The target is the preprotein translocase subunit SecB from a Clostridiales bacterium.

Target sequence: MFDFEKYFSLNQDLLLKQIDYKSIEVHDSPETAKLVCKDELEILKIDEEKIDLIFTRKLNFEPKCLYELTISFGFSLVFNQNNKLEVDWNKIDFVKELKDDQNVVLGNIISRVSLLISEITSCNGFIPIITPPSFMS

Starting minibinder sequence: MEVEVYAFKNGSLKPLILKFKTDLPFEEVKKLVKKELRKRGLNPSDYVYQFQFKEEDGSLTIIMSKSL

Co-folded model of the target and the binder:
Amino acid sequence: MFDFEKYFSLNQDLLLKQIDYKSIEVHDSPETAKLVCKDELEILKIDEEKIDLIFTRKLNFEPKCLYELTISFGFSLVFNQNNKLEVDWNKIDFVKELKDDQNVVLGNIISRVSLLISEITSCNGFIPIITPPSFMS
Amino acid sequence: MEVEVYAFKNGSLKPLILKFKTDLPFEEVKKLVKKELRKRGLNPSDYVYQFQFKEEDGSLTIIMSKSL
């Protein structure tokens, strides 16, 4: 596993990028609907100082009903310049490495997203949905 | 696995909460819920349901259902 703590700052600045809640109205609502949770992790920019990424969690029901919810957070991995030259960065798949070891970087982000989801999903008189604290494919 | 079932009556924000420790699939858990509600003198058709299936590995499946 890649040693994120050695090569990047331990501090994470999180920026809320998107909250998109959409009520779904259907003529005949389905008898049963399963909640689907899907996550995406995407690199926005890499420069000499940092890597900017965005984490997105999407909720929807199958079959389509009730609501859809998308939440995105931006964050940055700031290079530790003292150690930066030790690595051939062209050979590192950051998205894969972050998913492989989620507790170091993604855990805090996903937990914040899960908290926000629980608050939003409680607004319709249902039990708040507490989504998993791990990356969902 | 642990299954938590939240039964909401129309207009109420306070659900009836049922818990089961079982490996039964969703369709069989529906039967357990129906049996338990009738045992308590409650009509299952008065409620809508949120099922939370909590696996021992921490995974979670959520199913919303208008009926049993």
């Amino acid at each position: 596993m890649f040693d994120f703590e050695k090569y990047f700052s331990l501090n994470q600045d999180l920026l809320l990028k998107q909250i998109d809640y959409k009520s779904i109205e259907v003529h005949d609502s389905p008898e049963t609907a399963k909640l689907v949770c899907k996550d995406e992790l995407e690199i926005l920019k890499i420069d000499e100082e940092k890597i900017d990424l965005i984490f997105t969690r999407k909720l929807n029901f199958e079959p389509k009903c009730l609501y859809e919810l998308t939440i995105s957070f931006g964050f940055s991995l700031v290079f530790n310049q003292n150690n930066k030259l030790e690595v051939d960065w062209n050979k590192i798949d950051f998205v894969k490495e972050l998913k492989d070891d989620q507790n170091v970087v993604l855990g805090n982000i996903i937990s914040r997203v899960s908290l926000l989801i629980s608050e939003i999903t409680s607004c319709n008189g249902f039990i708040p949905i507490i989504t998993p604290p791990s990356f969902m494919s | 696995m642990e299954v938590e079932v939240y039964a909401f009556k129309n207009g109420s924000l306070k659900p009836l909460i049922l818990k089961f420790k079982t490996d039964l699939p969703f369709e069989e858990v529906k039967k357990l819920v129906k049996k338990e509600l009738r045992k308590r003198g409650l009509n299952p058709s008065d409620y809508v349901y949120q099922f939370q299936f909590k696996e021992e590995d921490g995974s979670l499946t959520i199913i919303m259902s208008k009926s049993l």

All structures and effects described here are predictions from a model, and none has been checked by experiment.

## Mutant 1: F8H + Q52R

Phe8, on the binder's first strand, rests against the target's loop residues Phe126 and Ile127, while Gln52, on the third strand, only grazes Ile127 and Pro128. With both replaced, predicted binding is essentially unchanged.

His8 keeps the contact with Ile127 but loses Phe126, and Arg52 makes a hydrogen bond to the target backbone at Ile130. A polar gain may be offsetting a hydrophobic loss. The starting design remains the parent sequence.

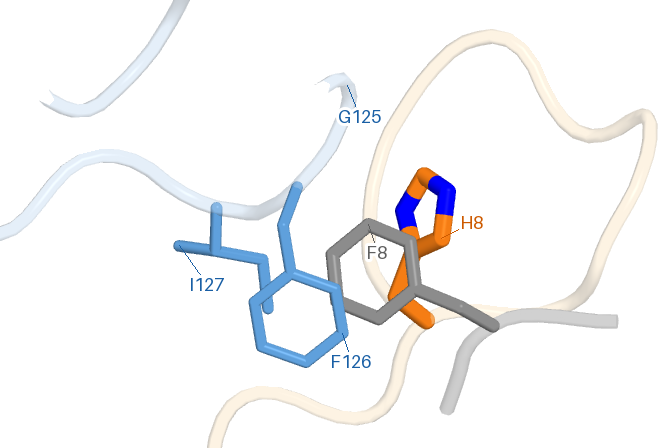
F8H beside target Gly125, Phe126 and Ile127, with the old side chain in gray, the new one in orange and the target's residues in blue. These views use one predicted model apiece and draw its polar contacts as dashes; some don't hold up in repeat predictions, and the text doesn't count them.

## Mutant 2: I62M + M64V

Both positions lie on the binder's fourth strand, which pairs with a target strand through backbone hydrogen bonds, from Ile62 to Leu35 and from Met64 to Ala33. The Ile62 side chain touches target Leu35 and Ile129, and Met64 reaches Phe61, Leu66 and Phe126. The predicted effect is positive, and this mutant becomes the parent sequence.

The strand pairing survives. Met62 trades Ile129 for Pro132, and Val64 sits against Ala33, Phe61 and Phe126. Elsewhere, binder Tyr6 and Phe8 pick up target Ile130 and binder Leu13 meets Pro128, although Phe8 leaves Phe126 and binder Lys66 loses some contact with Ser29 and Glu31. A compact, strand-favoring valine beside a flexible methionine may let the target loop settle better, but their contributions cannot be separated.

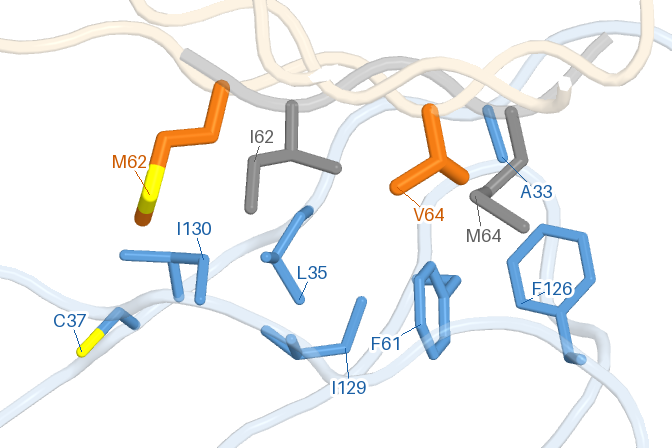
I62M and M64V with target Ala33, Leu35, Cys37, Phe61, Phe126, Ile129 and Ile130.

## Mutant 3: Y6A + F26E

Tyr6, on the binder's first strand, leans on target Ile130, and Phe26, in the binder's helix, touches target Thr32. Predicted binding is sharply reduced, and the parent sequence stays.

The model cannot place this binder reliably, so there are no new contacts to interpret. Exchanging two aromatic rings for a methyl group and a carboxylate removes much hydrophobic surface, which could harm the interface, the binder's own fold, or both.

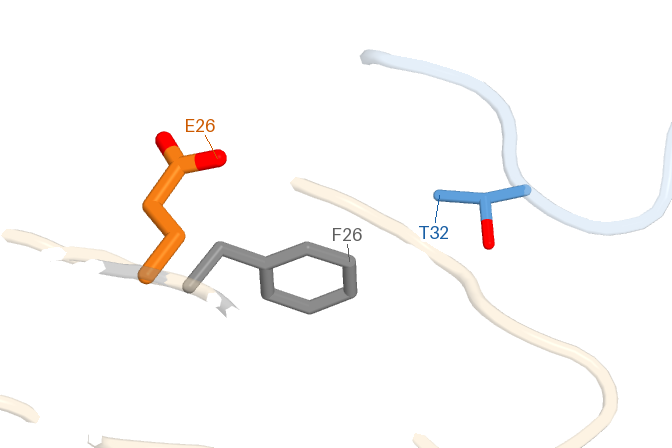
F26E next to target Thr32.

## Mutant 4: F26A + S67G

Here binder Phe26 gives up the ring that meets target Thr32, while Ser67, in the binder's C-terminal loop, gives up the side chain of a residue hydrogen-bonded to target Glu31. The pair is predicted to be strongly deleterious and is dropped.

Again no dependable binding mode emerges. Both mutants that remove a large hydrophobic residue from position 26 fare badly, which hints at a structural role. Each carries a second substitution, however, and glycine could itself loosen the binder's tail.

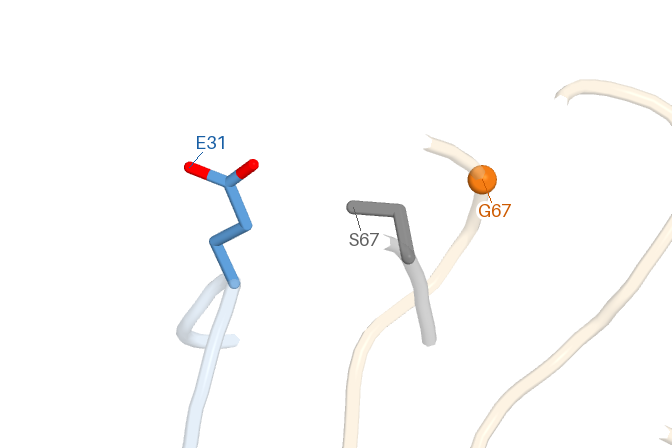
S67G next to target Glu31.

## Mutant 5: L60D + K66R

Leu60, on the binder's fourth strand, lies against target Pro132 and Met136. Lys66, just past that strand, hydrogen-bonds to target Ser29 and pairs its backbone with Glu31. By the model, this mutant is more likely to bind, and both substitutions are carried forward.

Arg66 keeps the backbone pairing and exchanges the Ser29 bond for contact with target Phe126. Asp60 retains only Met136, and binder Gln50 and Gln52 each lose an interaction with Ile130. Since aspartate is an awkward partner for a nonpolar patch, arginine lying against the aromatic ring is the more plausible source of the gain, though it is not tested alone.

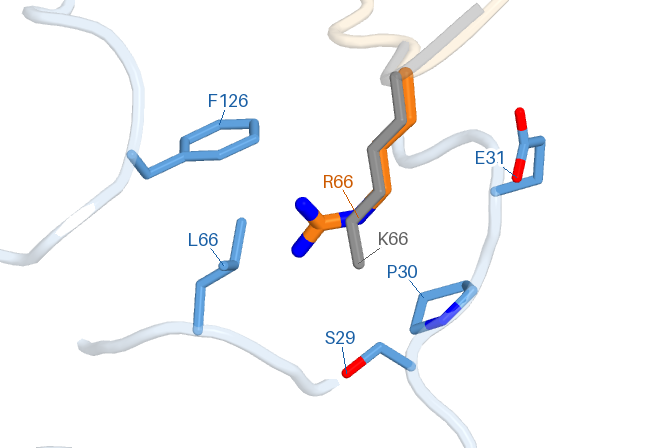
K66R with target Ser29, Pro30, Glu31, Leu66 and Phe126.

## Mutant 6: V64Y + R66V

Binder Val64 nestles against target Ala33, Phe61 and Phe126, and binder Arg66 also touches Phe126. Changing both reduces predicted binding, so neither substitution is kept.

The backbone hydrogen bonds persist. Tyr64 extends to target Phe61, Leu66, Ile127 and Ile129, Val66 lies against Glu31, and binder Gln52 regains its bond to Ile130. Yet neither new residue touches Phe126, and binder Val48 loses it too. The wider reach of tyrosine apparently does not make up for abandoning that ring.

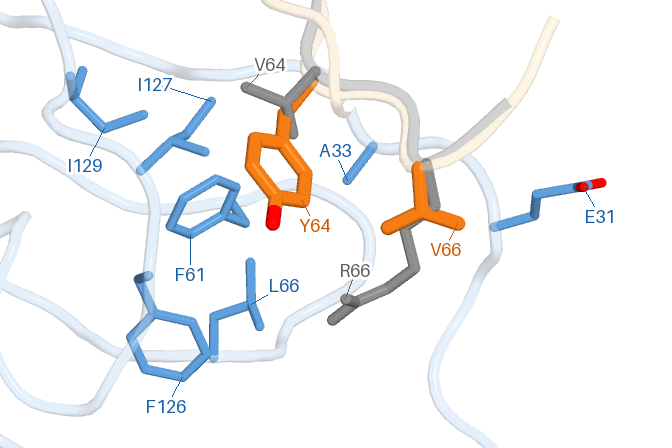
V64Y and R66V with target Glu31, Ala33, Phe61, Leu66, Phe126, Ile127 and Ile129.

## Mutant 7: Q50M + I63M

Gln50, on the binder's third strand, hydrogen-bonds to the backbone of target Ile130. Ile63, on the fourth, only skims the target strand from Thr32 to Leu35. The predicted effect is negative, leaving the parent sequence in place.

Met50 contacts Ile129 and Ile130, and Met63 contacts Ala33 and Lys34. Methionine cannot reproduce the amide's hydrogen bond, so the likeliest cost is a target backbone group left without its partner.

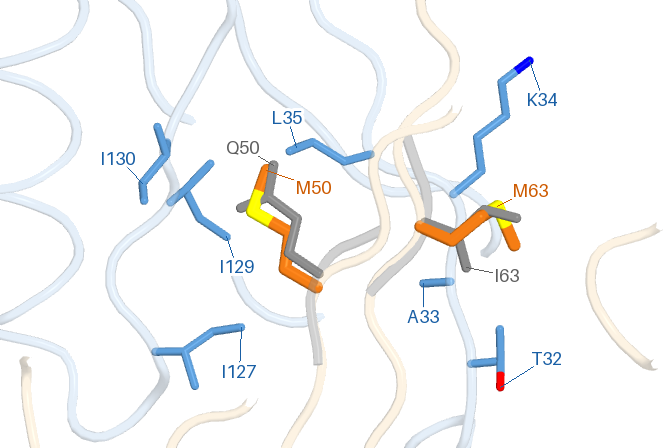
Q50M and I63M with target Thr32, Ala33, Lys34, Leu35, Ile127, Ile129 and Ile130.

## Mutant 8: S65N

Ser65, at the end of the binder's fourth strand, sits against target Thr32 and hydrogen-bonds to it. This single substitution is predicted to be deleterious and is not retained.

Asn65 makes the same interactions, and binder Arg66 even adds a bond to the backbone of target Pro30, so the contacts do not explain the result. Perhaps the larger side chain fits the strand pairing less comfortably.

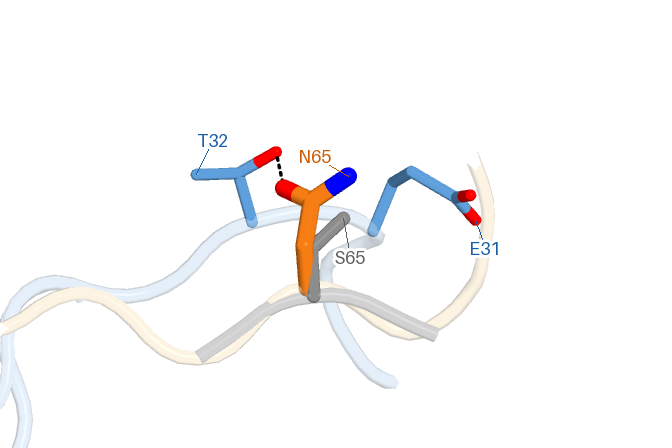
S65N beside target Glu31 and Thr32.

## Mutant 9: D60V

Asp60, on the binder's fourth strand, touches only Met136 of the target. With valine there, predicted binding is improved, and the mutant takes over as the parent sequence.

Val60 reaches both Pro132 and Met136, as the original leucine did, and binder Gln52 recovers its hydrogen bond to the Ile130 backbone. A nonpolar, beta-branched residue probably suits both this patch and the strand better than a carboxylate. It also suggests that Asp60 was merely a passenger alongside K66R.

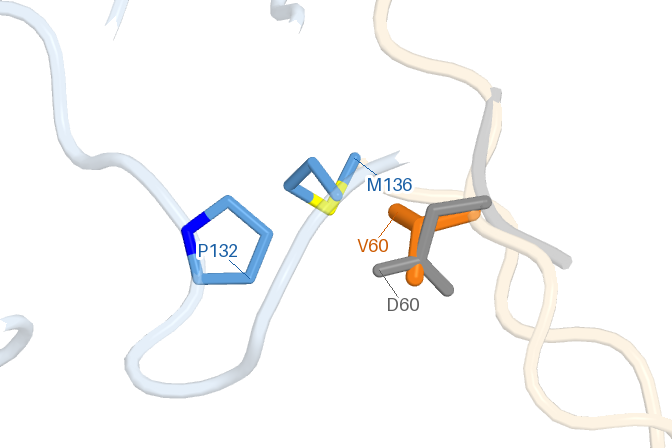
D60V beside target Pro132 and Met136.

## Mutant 10: M62L

Binder Met62 pairs its backbone with target Leu35 and lays its side chain against Leu35 and Pro132. The model finds the leucine version less likely to bind, so methionine stays.

Leu62 has the same partners, leaving no lost contact to blame. Shape may matter more than hydrophobicity here, with unbranched methionine adapting to the space better than a branched side chain.

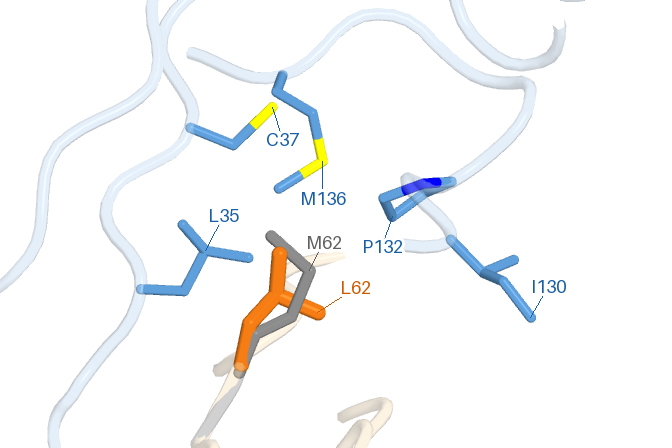
M62L with target Leu35, Cys37, Ile130, Pro132 and Met136.

## Mutant 11: V48G + I63Y

Val48, on the binder's third strand, contacts target Phe126 and Ile127, while binder Ile63 makes only glancing contact with the target strand. Together the substitutions are predicted to be beneficial, and both enter the parent sequence.

Gly48 hardly reaches the loop, but Tyr63 lies against target Lys34, whose long aliphatic stem is a good partner for a ring. Binder Lys30 gains a hydrogen bond to Thr32, Ser65 gains one to the Glu31 backbone, and Ser67 settles against Glu31. The strand edge seems better engaged, whether through the ring, the room left by glycine, or both.

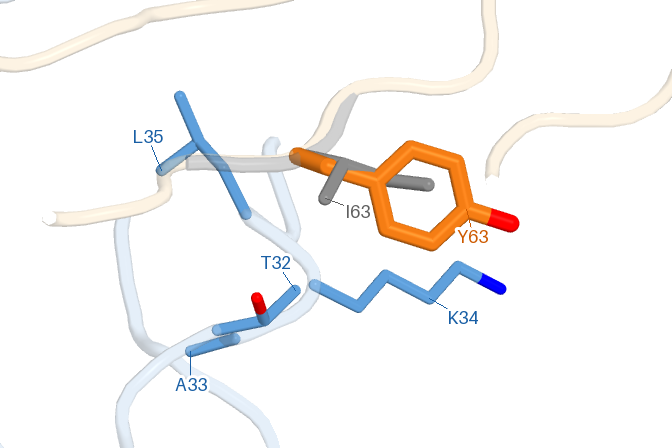
I63Y alongside target Thr32, Ala33, Lys34 and Leu35.

## Mutant 12: F26L + Y63F

Phe26 in the binder's helix touches target Thr32, and binder Tyr63 rests on target Lys34. Predicted binding is improved, making this the new parent sequence.

Phe63 keeps the Lys34 contact, so the hydroxyl appears dispensable. Leu26 only brushes Thr32, and no new contact accounts for the gain. Set beside the glutamate and alanine mutants, this suggests that position 26 needs hydrophobic bulk, perhaps for the binder's fold, more than it needs to touch Thr32.

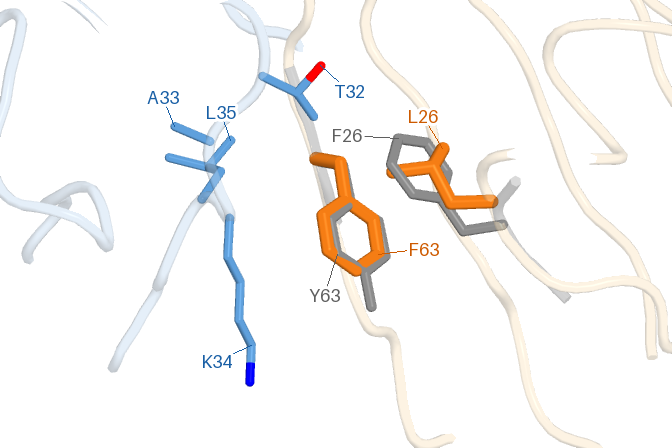
F26L and Y63F with target Thr32, Ala33, Lys34 and Leu35.

## Mutant 13: F8Y + V64S

Binder Phe8 now spans target Ile127, Pro128 and Ile130, and binder Val64 sits among Ala33, Phe61 and Phe126. The predicted effect is strongly negative, and the mutant is set aside.

Tyr8 preserves the ring's contacts, whereas Ser64 keeps only its backbone bond to Ala33. Binder Gln50 also stops resting against Ile130. Serine is the main suspect, since it puts a small polar group in a hydrophobic pocket, though the added hydroxyl at position 8 could contribute.

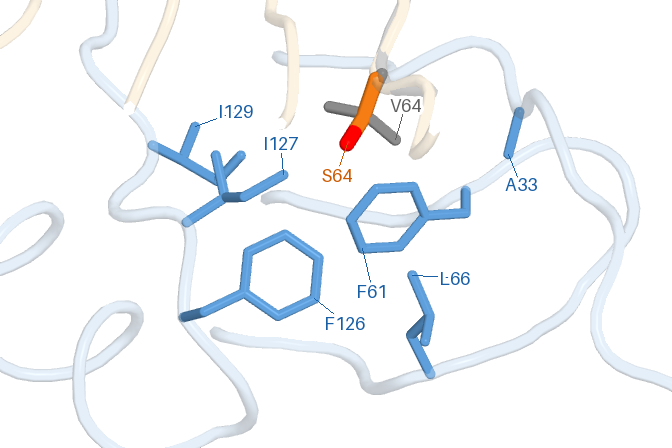
V64S with target Ala33, Phe61, Leu66, Phe126, Ile127 and Ile129.

## Mutant 14: G48Y + R66T

Binder Gly48 scarcely meets target Phe126 and Ile127, while binder Arg66 touches Phe126 and pairs with the Glu31 backbone. This combination is predicted to be deleterious, so the parent sequence stands.

Tyr48 reaches Ile127, and Thr66 adds a hydrogen bond to the Glu31 backbone but loses Phe126. As with valine, a short residue at 66 misses the aromatic ring, which may be the cost in both mutants. Crowding by tyrosine is also possible.

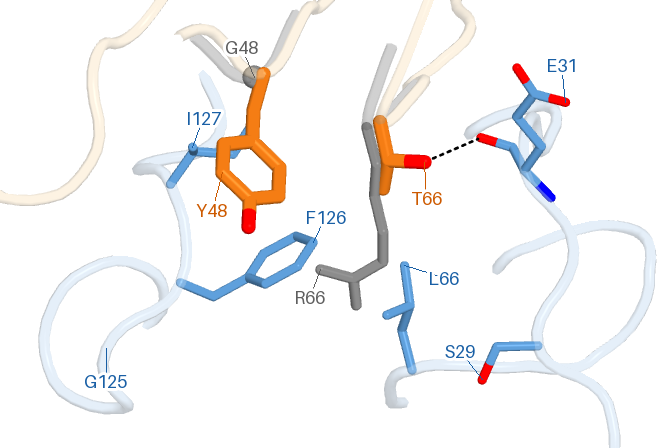
G48Y and R66T with target Ser29, Glu31, Leu66, Gly125, Phe126 and Ile127.

## Mutant 15: F8N + S65L

Binder Phe8 covers target Ile127, Pro128 and Ile130, and binder Ser65 hydrogen-bonds to target Thr32 and the Glu31 backbone. Replacing them lowers predicted binding, and neither substitution is carried forward.

Asn8 no longer reaches Ile130, and Leu65 touches Glu31 and Thr32 without the hydrogen bonds. Binder Phe63 gains Thr32, but Gln50 loses its side-chain contact with Ile130, Arg66 leaves Phe126, and Ser67 loses its bond to Glu31. Each site seems to have received the chemistry the other prefers.

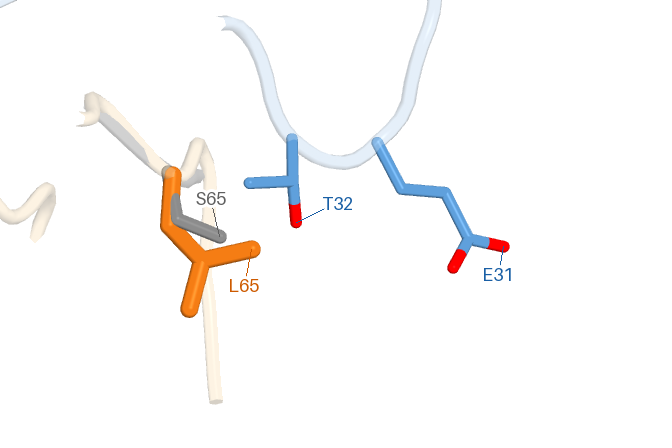
S65L beside target Glu31 and Thr32.

## Mutant 16: S59E + F63I

Ser59, on the binder's fourth strand, has no persistent partner on the target, while binder Phe63 lies against target Lys34. By the model, this mutant is less likely to bind, and the parent sequence is retained.

Glu59 also stays clear of the target. Ile63 returns to skimming the strand, and binder Ser67 no longer rests against Glu31. Loss of the ring is the simplest explanation, although an indirect effect of the new charge cannot be excluded.

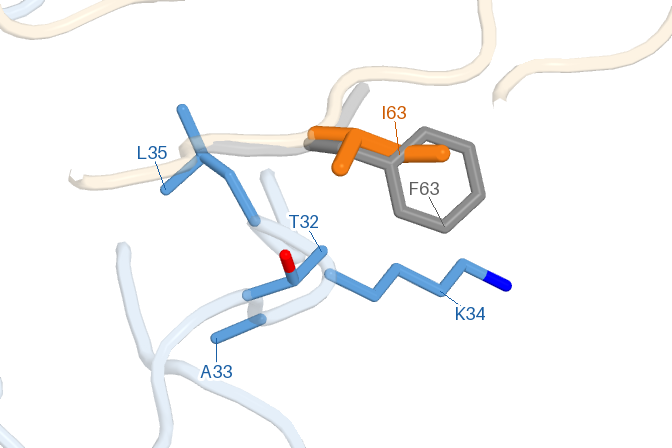
F63I alongside target Thr32, Ala33, Lys34 and Leu35.

## What the predictions favor

The best design is mutant 12, which differs from the start by F26L + V48G + L60V + I62M + I63F + M64V + K66R. Its predicted binding is greatly improved over the starting design, and its interface is modelled with confidence.

Final sequence: MEVEVYAFKNGSLKPLILKFKTDLPLEEVKKLVKKELRKRGLNPSDYGYQFQFKEEDGSVTMFVSRSL

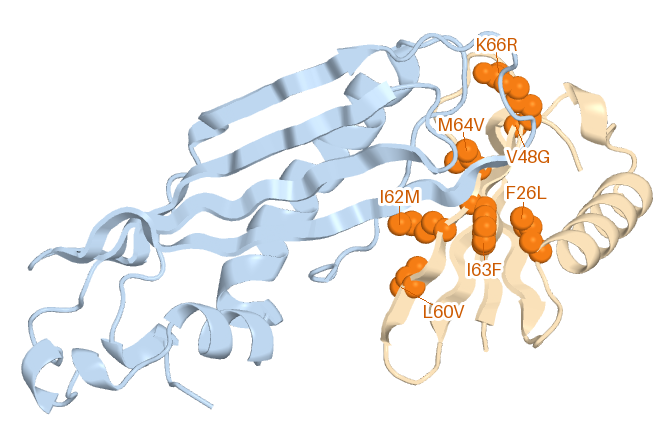
The whole final complex, with the target in pale blue, the binder in pale orange and the side chains that differ from the start as orange spheres.

The predictions favor a binder strand that pairs with the target backbone at Glu31, Ala33 and Leu35, using binder positions 66, 64 and 62. Along it, they favor valine at 60 against target Pro132, flexible methionine at 62 against Leu35 and Pro132, and a compact hydrophobic residue at 64 against Ala33, Phe61 and Phe126. An aromatic ring at 63 covers target Lys34, a small serine at 65 bonds to Glu31 and Thr32, and arginine at 66 reaches Phe126. Binder Lys30 and Ser67 add hydrogen bonds to Thr32 and Glu31, respectively.

The target loop from Ile127 to Ile130 takes both kinds of chemistry: hydrophobic cover from binder Tyr6, Phe8 and Leu13, and hydrogen bonds from Gln50 and Gln52 to the Ile130 backbone.

The clearest things to avoid, each tested singly, are aspartate at 60, leucine at 62 and asparagine at 65. Paired substitutions also argue, less directly, against a polar or bulky residue at 64, a short one at 66, losing the amide at 50, and stripping hydrophobic bulk from positions 6 and 26.